# Editing a nanobody against a Streptomyces DUF4913 protein

The target is a DUF4913 domain-containing protein from Streptomyces, possibly one domain of it: MVAQSGRLMMSEAVLDAESADTAQDQEPGEVPAAHVDQGSAADGVRFILYLDGVEYDQALSQLAVWVGHFLLPVYGREVTSQAPWCPEWWRHKDAVALLYALWMAWCDLSDPAAGLTGPAIWHRDYLAHTMAQLRDPSGTFAGCKPGNHREKPFPVSDFR

The starting binder is a 125-residue nanobody (VHH): DVQLVESGGGLVQPGGSLRLSCAASGRISVLTLMGWFRQAPGKEREFVVAILLGGTTYDAVSLEGRFTISRDNAKNTVYLQINSLRPEDTAVYYCASTDNPYSVETSGSFDADYWGQGTLVTVSS

Here is the predicted structure of the unmutated complex.
């Protein structure tokens, strides 16, 4: 285990994105598209499915802070059979992957360097799509209820 | 907001076992990194064990495998199983948590944001 100077996920992760935002990156006559991933410590952030062991669990736990403190309080809706949500969502690896990617997009598009339309793009292109997939009545969280996580089997491959 | 409530402390004989419970209430984030610390009379508080949301555990100095942490996410509860109790295990045991899973030091300890009131474990000689 490595004691990285830990940062509170909601504020610190966003602050890292914001501190990379100084206007000096906006060259005249250039589109700032290459600017996109700089706020998330471009040298260190890995997509969660490339991690394992302690690194995976730390990344998962950090994601859970963002989901619990920001995503669900602002965008969560009533749980119904037509819009399910698993209280133990982290047990669904597809949910973890989708939510982590959503968080990465948030870090990128909420950075002031992404311009005034970044948040709107995040809502249109990433949030709406991700929540529709996760809350589909036959999708990731189908059959899950409070206290009753339903494990989903996966197709078995024959490599013999 | 966030509340941690310990239970299960008491008086035990050397060689015995005890299970402590810590029930958490509040926002889901309190369940990401949870652990146990202890403070013997006249001593500084010291780290015992911790567990991440996905089940990874950290043990202080490998307390000879006598201290085991587990969690039940459906009940928002963590447990500390203490086996082969010794008089030096006499202490107040505190449940603790943090929203920062990267705060874990190489020793296994972490800077906790939330603390319970503690439960006393006394091992008589």
């Amino acid at each position: 285990m490595v004691a990285q100077s830990g940062r509170l996920m909601m504020s610190e992760a966003v602050l890292d994105a914001e501190s990379a935002d100084t206007a000096q990156d906006q060259e005249p006559g250039e589109v700032p598209a290459a600017h996109v991933d700089q706020g998330s410590a471009a040298d260190g952030v890995r997509f969660i499915l490339y991690l394992d062991g302690v690194e995976y669990d730390q990344a998962l736990s950090q994601l859970a802070v963002w989901v619990g403190h920001f995503l669900l309080p602002v965008y969560g809706r009533e749980v119904t059979s037509q819009a399910p949500w698993c209280p133990e969502w982290w047990r669904h690896k597809d949910a973890v992957a989708l939510l982590y990617a959503l968080w990465m997009a948030w870090c990128d598009l909420s950075d002031p360097a992404a311009g005034l339309t970044g948040p709107a793009i995040w809502h249109r292109d990433y949030l709406a799509h991700t929540m529709a997939q996760l809350r589909d009545p036959s999708g990731t969280f189908a059959g899950c209820k409070p206290g009753n996580h339903r494990e989903k089997p996966f197709p078995v491959s024959d490599f013999r | 907001d966030v509340q941690l409530v310990e239970s299960g402390g008491g008086l035990v004989q050397p060689g015995g076992s005890l299970r402590l419970s810590c029930a958490a209430s509040g926002r889901i984030s309190v369940l990401t990194l949870m652990g146990w610390f202890r403070q013997a009379p006249g001593k500084e508080r010291e780290f015992v064990v911790a567990i991440l949301l996905g089940g990874t555990t950290y043990d202080a100095v490998s307390l000879e495998g006598r201290f085991t942490i587990s969690r039940d996410n459906a009940k928002n509860t963590v447990y500390l199983q203490i086996n082969s109790l010794r008089p030096e295990d006499t202490a107040v045991y505190y449940c603790a948590s943090t929203d920062n899973p990267y705060s874990v030091e190489t020793s296994g300890s972490f800077d906790a944001d939330y603390w319970g009131q503690g439960t006393l474990v006394t091992v008589s000689s």

Numbering is sequential along each chain, with no antibody scheme applied. All structures and effects described here are model predictions, untested by experiment.

The site is a helical stretch of the target from about D57 to H69, together with nearby W90. The binder's CDR1 lies over V65, G68 and H69. CDR2 hydrogen-bonds to D57, largely through its backbone, while its L53 rests against the target's L60, S61 and W90. From CDR3, P101 and Y102 meet Q58 and Q62. Each candidate is compared with the working design, the best obtained up to that point.

## S103→K and D113→R

The predicted effect of S103→K with D113→R is to reduce binding sharply. Neither CDR3 residue has a steady target contact beforehand, and the candidate cannot be placed reliably. Added positive charge may disturb the loop, but the contacts offer no explanation.

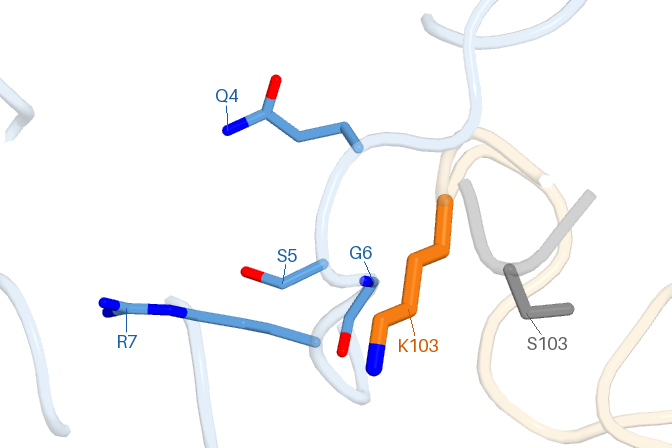
S103→K on the earlier pose near the target's Q4 to R7, with the old side chain gray, the new one orange and target residues blue. The close-ups each come from a single predicted structure, whose polar contacts are dashed; only those that persist from model to model count as bonds in the text.

## Y102→W and G108→S

The candidate carrying Y102→W and G108→S is expected to engage the target far less strongly than the working design. In CDR3, Y102 lies against the target's Q58 and Q62 and hydrogen-bonds to the A59 backbone; G108 has no steady contact. No dependable pose remains, perhaps because tryptophan is bulkier and lacks tyrosine's hydroxyl.

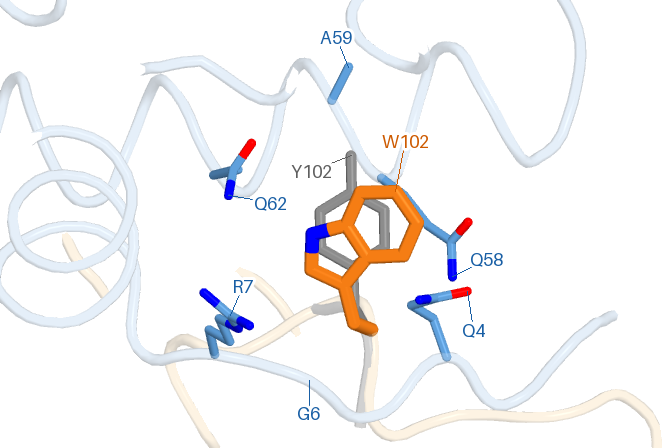
Y102→W on the earlier pose, with the target's Q58, A59 and Q62.

## S29→R and L52→I

Modelled binding with S29→R and L52→I worsens greatly. S29, in CDR1, touches the target's V65 and hydrogen-bonds to H69, while L52, in CDR2, leans on D57. The new complex is unresolved, and either the long arginine or isoleucine's branching near the backbone could be responsible.

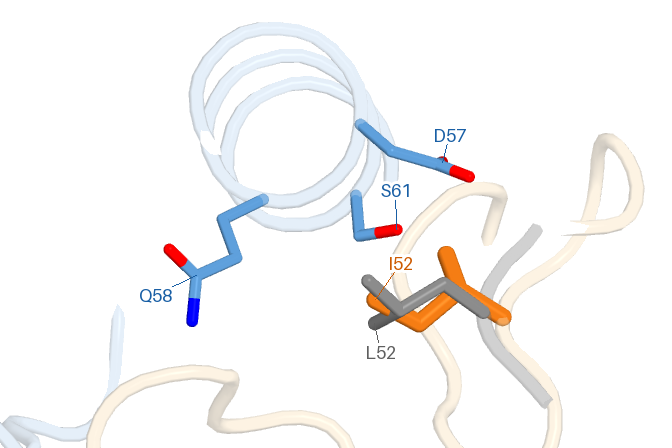
L52→I on the earlier pose, beside the target's D57, Q58 and S61.

## G55→R and G108→L

What G55→R and G108→L do to predicted binding is weaken it severely, leaving the pose uncertain. G55 hydrogen-bonds through its backbone to the target's D57. Arginine might seem a natural partner for aspartate, but this CDR2 turn may need glycine's conformational freedom. The loss of glycine in CDR3 could also contribute.

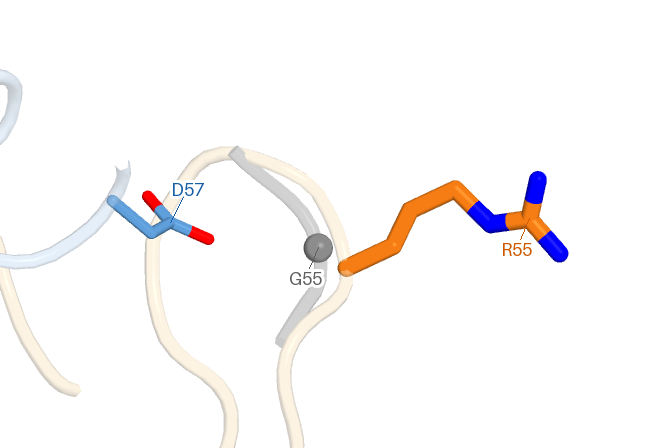
G55→R on the earlier pose, next to the target's D57.

## L53→I and G55→D

With L53→I and G55→D, the binder is predicted to hold the target much less strongly, and no trustworthy pose emerges. Isoleucine reshapes the CDR2 side chain that fits against the target's L60, S61 and W90. Aspartate brings negative charge close to the target's D57, a plausible source of repulsion.

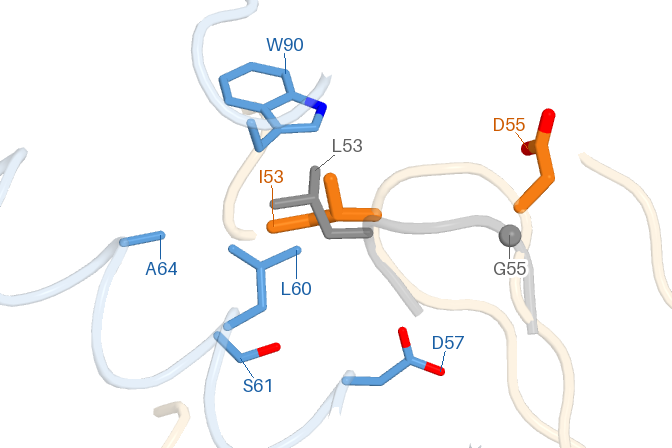
L53→I and G55→D, with the target's D57, L60, S61, A64 and W90.

## I28→L and S29→F

Predicted binding with I28→L and S29→F improves. In CDR1, I28 sits against the target's G68 and W90, whereas L28 only grazes G68 and H69. F29 gives up serine's contacts with V65 and H69, including the hydrogen bond, and settles over G68 as the pose shifts. Glycine leaves a helix surface exposed, which may suit a flat ring, although neither edit is isolated. Both enter the working design.

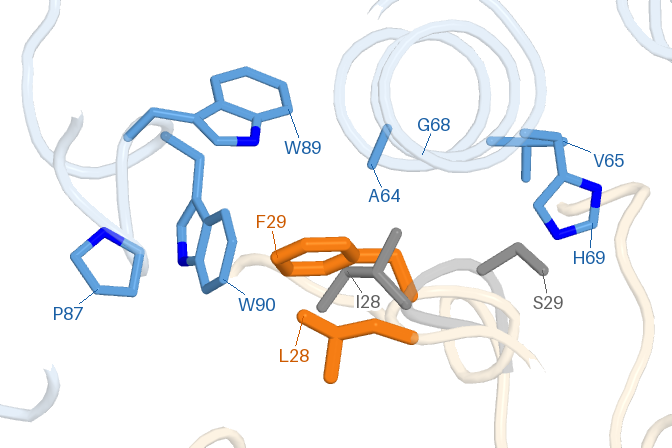
I28→L and S29→F, near the target's V65, G68, H69 and W90.

## G55→S and V104→I

The computed effect of G55→S with V104→I is a steep fall in binding, with no reliable placement. V104, in CDR3, has no steady target contact. Even small, neutral serine fares poorly here in place of G55, supporting the inference that the backbone bond to the target's D57 relies on glycine's geometry.

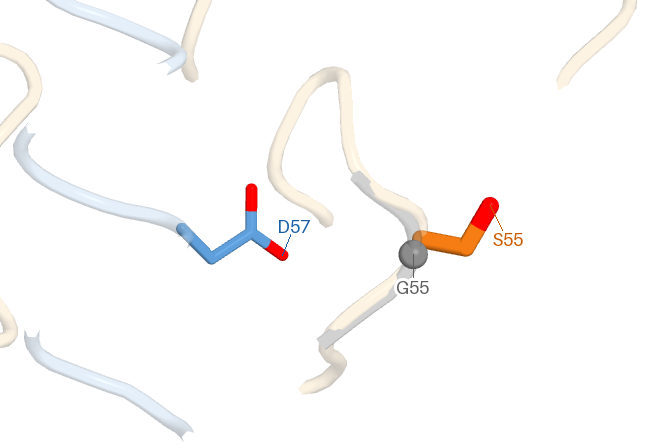
G55→S on the earlier pose, beside the target's D57.

## F29→N and L53→R

The F29→N and L53→R candidate is expected to bind far more weakly than the working design. It removes the ring over the target's G68 and puts a charge where leucine meets L60 and W90. The pose becomes indeterminate, plausibly because both patches prefer nonpolar partners.

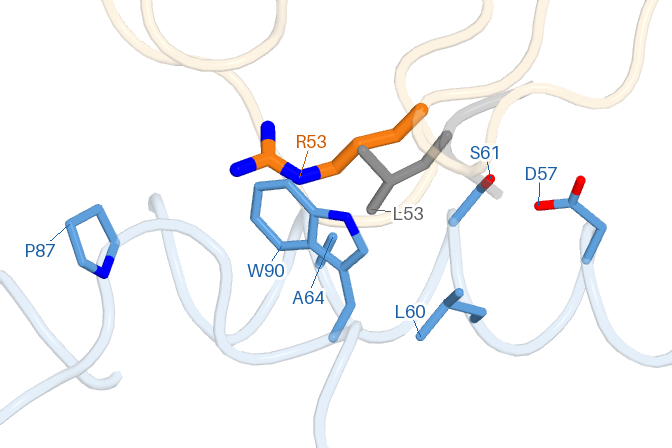
L53→R on the earlier pose, with the target's L60, S61 and W90.

## L52→K and T56→V

Binding with L52→K and T56→V is predicted to deteriorate badly, and the binder finds no convincing position. L52 now contacts the target's D57 and Q58, and T56 bonds to D57 through both backbone and side chain. Valine keeps threonine's shape but lacks its hydroxyl, a likely cost that a nearby lysine does not appear to offset.

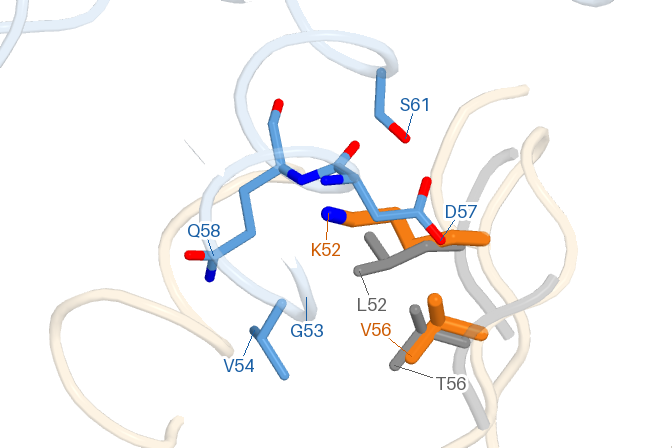
L52→K and T56→V on the earlier pose, around the target's V54, D57 and Q58.

## F29→L and T32→R

What F29→L and T32→R do in the model is greatly reduce binding, leaving no well-defined complex. In CDR1, F29 covers the target's G68 and T32 nestles against S61 and V65. Arginine may be too long for that space, and leucine may cover G68 less well.

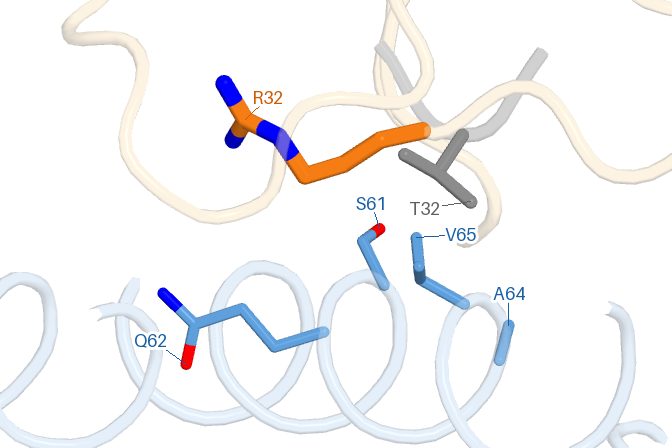
T32→R, facing the target's S61, Q62, A64 and V65.

## F29→V and L52→Y

Carrying F29→V and L52→Y, the binder is predicted to engage much less strongly. V29 makes no lasting contact, and Y52 keeps the target's D57 but loses Q58. In the shifted pose, binder T32 leaves V65, and L53 loses its contact and backbone bond with S61. The larger ring may push CDR2 away from the helix.

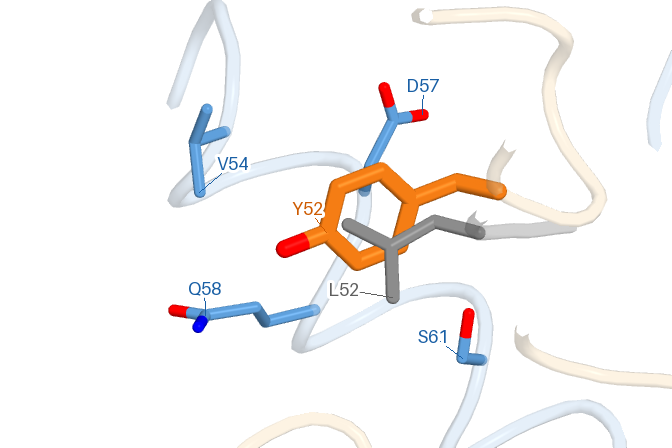
L52→Y, with the target's V54, D57, Q58 and S61.

## F29→W and P101→H

Computed binding with F29→W and P101→H worsens substantially. W29 merely brushes the target's H69. In CDR3, H101 skims V65, replacing proline's fit against Q58, S61 and Q62 and its backbone bond to Q58. As the binder moves, D99 gains hydrogen bonds to H69, but L52 parts from Q58 and L53 from S61. The new bonds apparently cannot repay those losses.

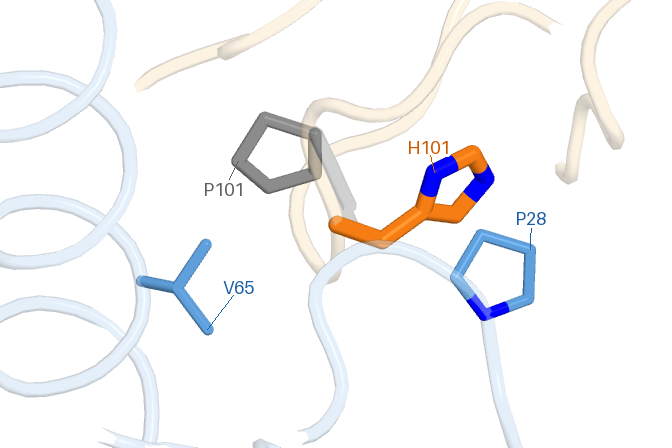
P101→H with the old binder laid onto the new pose, near the target's P28 and V65.

## L28→I and E105→Y

The predicted effect of L28→I with E105→Y is a large drop in binding, with an unsettled pose. L28 only grazes the target's G68 and H69, and E105, in CDR3, has no steady partner, so the contacts explain little. Isoleucine may suit F29 poorly, or tyrosine may crowd the interface.

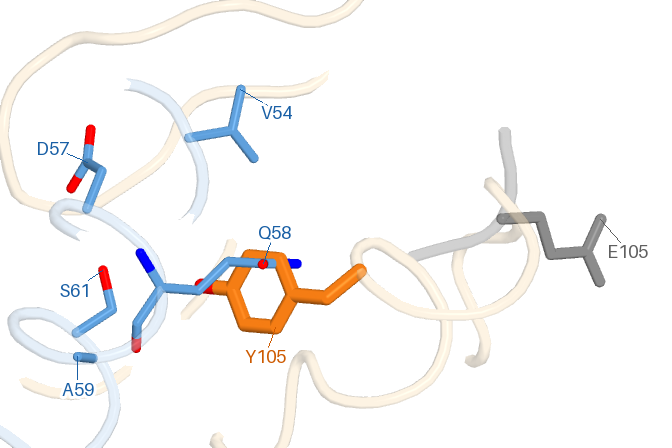
E105→Y on the earlier pose, near the target's D57, Q58 and S61.

## G54→L and D99→N

The candidate with G54→L and D99→N is expected to engage the target more strongly than the working design. In CDR2, L54 retains glycine's backbone bond to the target's D57 and adds contact with Y56, D57 and L60. In CDR3, position 99 loses its charge and moves from V65 to H69.

The pose shifts: binder L52 reaches S61, L53 gains a backbone bond to D57, and P101 transfers its backbone bond from Q58 to Q62. Binder T32 releases V65, and framework N73 releases W90. Leucine's added nonpolar contact is a plausible cause of the gain, though asparagine may share the credit. Both edits are carried forward.

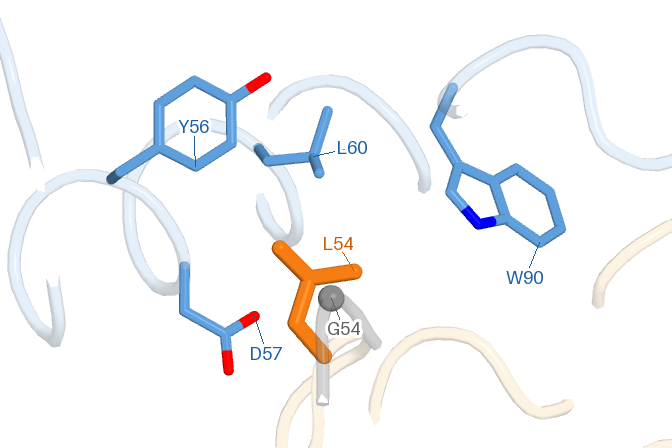
G54→L, with the target's Y56, D57, L60 and W90.

## S103→N and E105→I

Predicted binding with S103→N and E105→I holds about level. Neither original CDR3 residue has a steady contact. N103 forms a backbone bond to the target's Q62 and I105 lightly meets Q58, but P101 no longer rests against Q62 in the shifted pose. Gains and losses seem to cancel, and the working design stands.

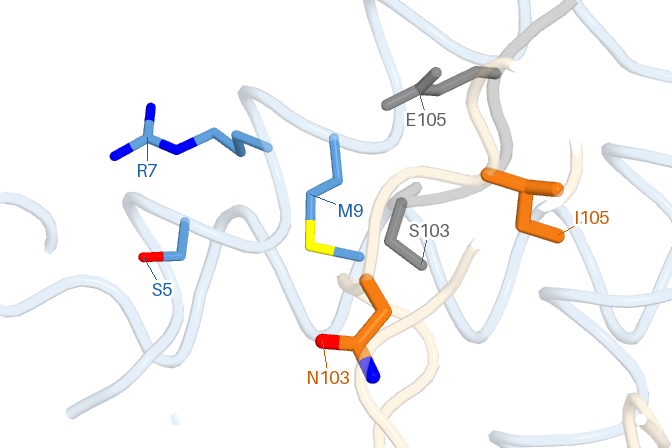
S103→N and E105→I, near the target's S5, R7 and M9.

## L52→T and T106→I

What L52→T and T106→I do to modelled binding is cut it sharply, leaving the placement in doubt. L52 now spans the target's D57, Q58 and S61, which shorter threonine probably cannot do. T106, in CDR3, has no steady contact, so any effect there may be indirect.

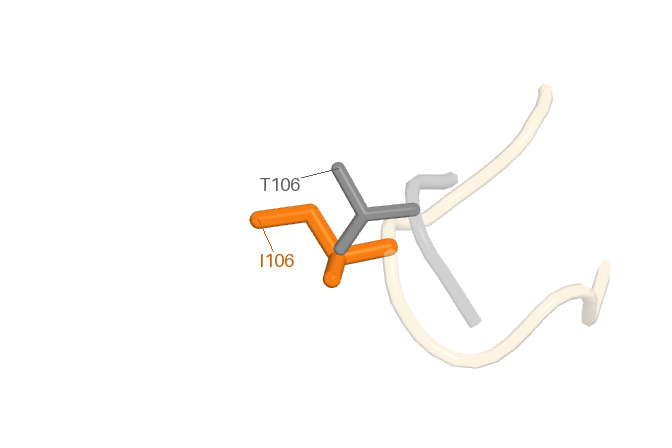
T106→I on the earlier pose, with no target residue close enough to draw.

## L52→A and S103→G

With L52→A and S103→G, the binder is predicted to engage far less strongly, without a credible pose. Alanine removes most of the side chain lying across the target's D57, Q58 and S61, while glycine may loosen CDR3. Every replacement of L52 fares badly, though always alongside another edit.

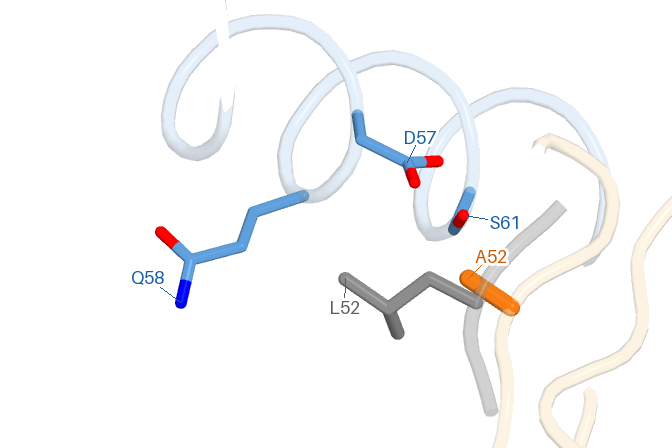
L52→A on the earlier pose, with the target's D57, Q58 and S61.

## The resulting design

The best design combines I28→L, S29→F, G54→L and D99→N. Its predicted binding is far better than the starting binder's, and its interface is modelled with confidence.

Its sequence is: DVQLVESGGGLVQPGGSLRLSCAASGRLFVLTLMGWFRQAPGKEREFVVAILLLGTTYDAVSLEGRFTISRDNAKNTVYLQINSLRPEDTAVYYCASTNNPYSVETSGSFDADYWGQGTLVTVSS

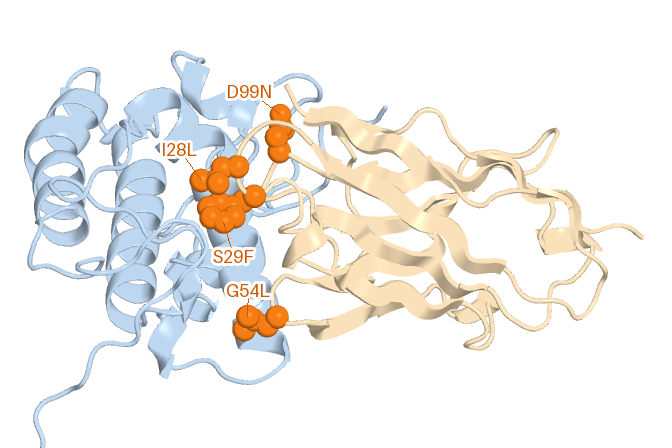
The final complex, with the target pale blue, the binder pale orange and side chains differing from the start as orange spheres.

## What the target wants from a binder

The predictions favor a CDR2 wrapped around the target's D57, offering backbone hydrogen bonds from positions 53 to 56, with glycine at 55 and threonine's hydroxyl at 56. They favor leucine at binder positions 52, 53 and 54, together covering the target's Y56, Q58, L60, S61 and W90.

In CDR3, the favored residues are P101 against the target's Q62, V65 and W103; Y102 against its M9, M10 and W103, with a hydrogen bond to the last; and neutral N99 beside H69. In CDR1, compact T32 meets the target's A64. L28 and F29 are favored as a pair, although neither is among the final pose's steady contacts.

The predictions argue against side chains at binder position 55, exchanging the leucines at 52 and 53, bulkier residues at 32, 101 or 102, and added charge, even opposite D57. Because all edits come in pairs, these preferences remain inferences about individual positions.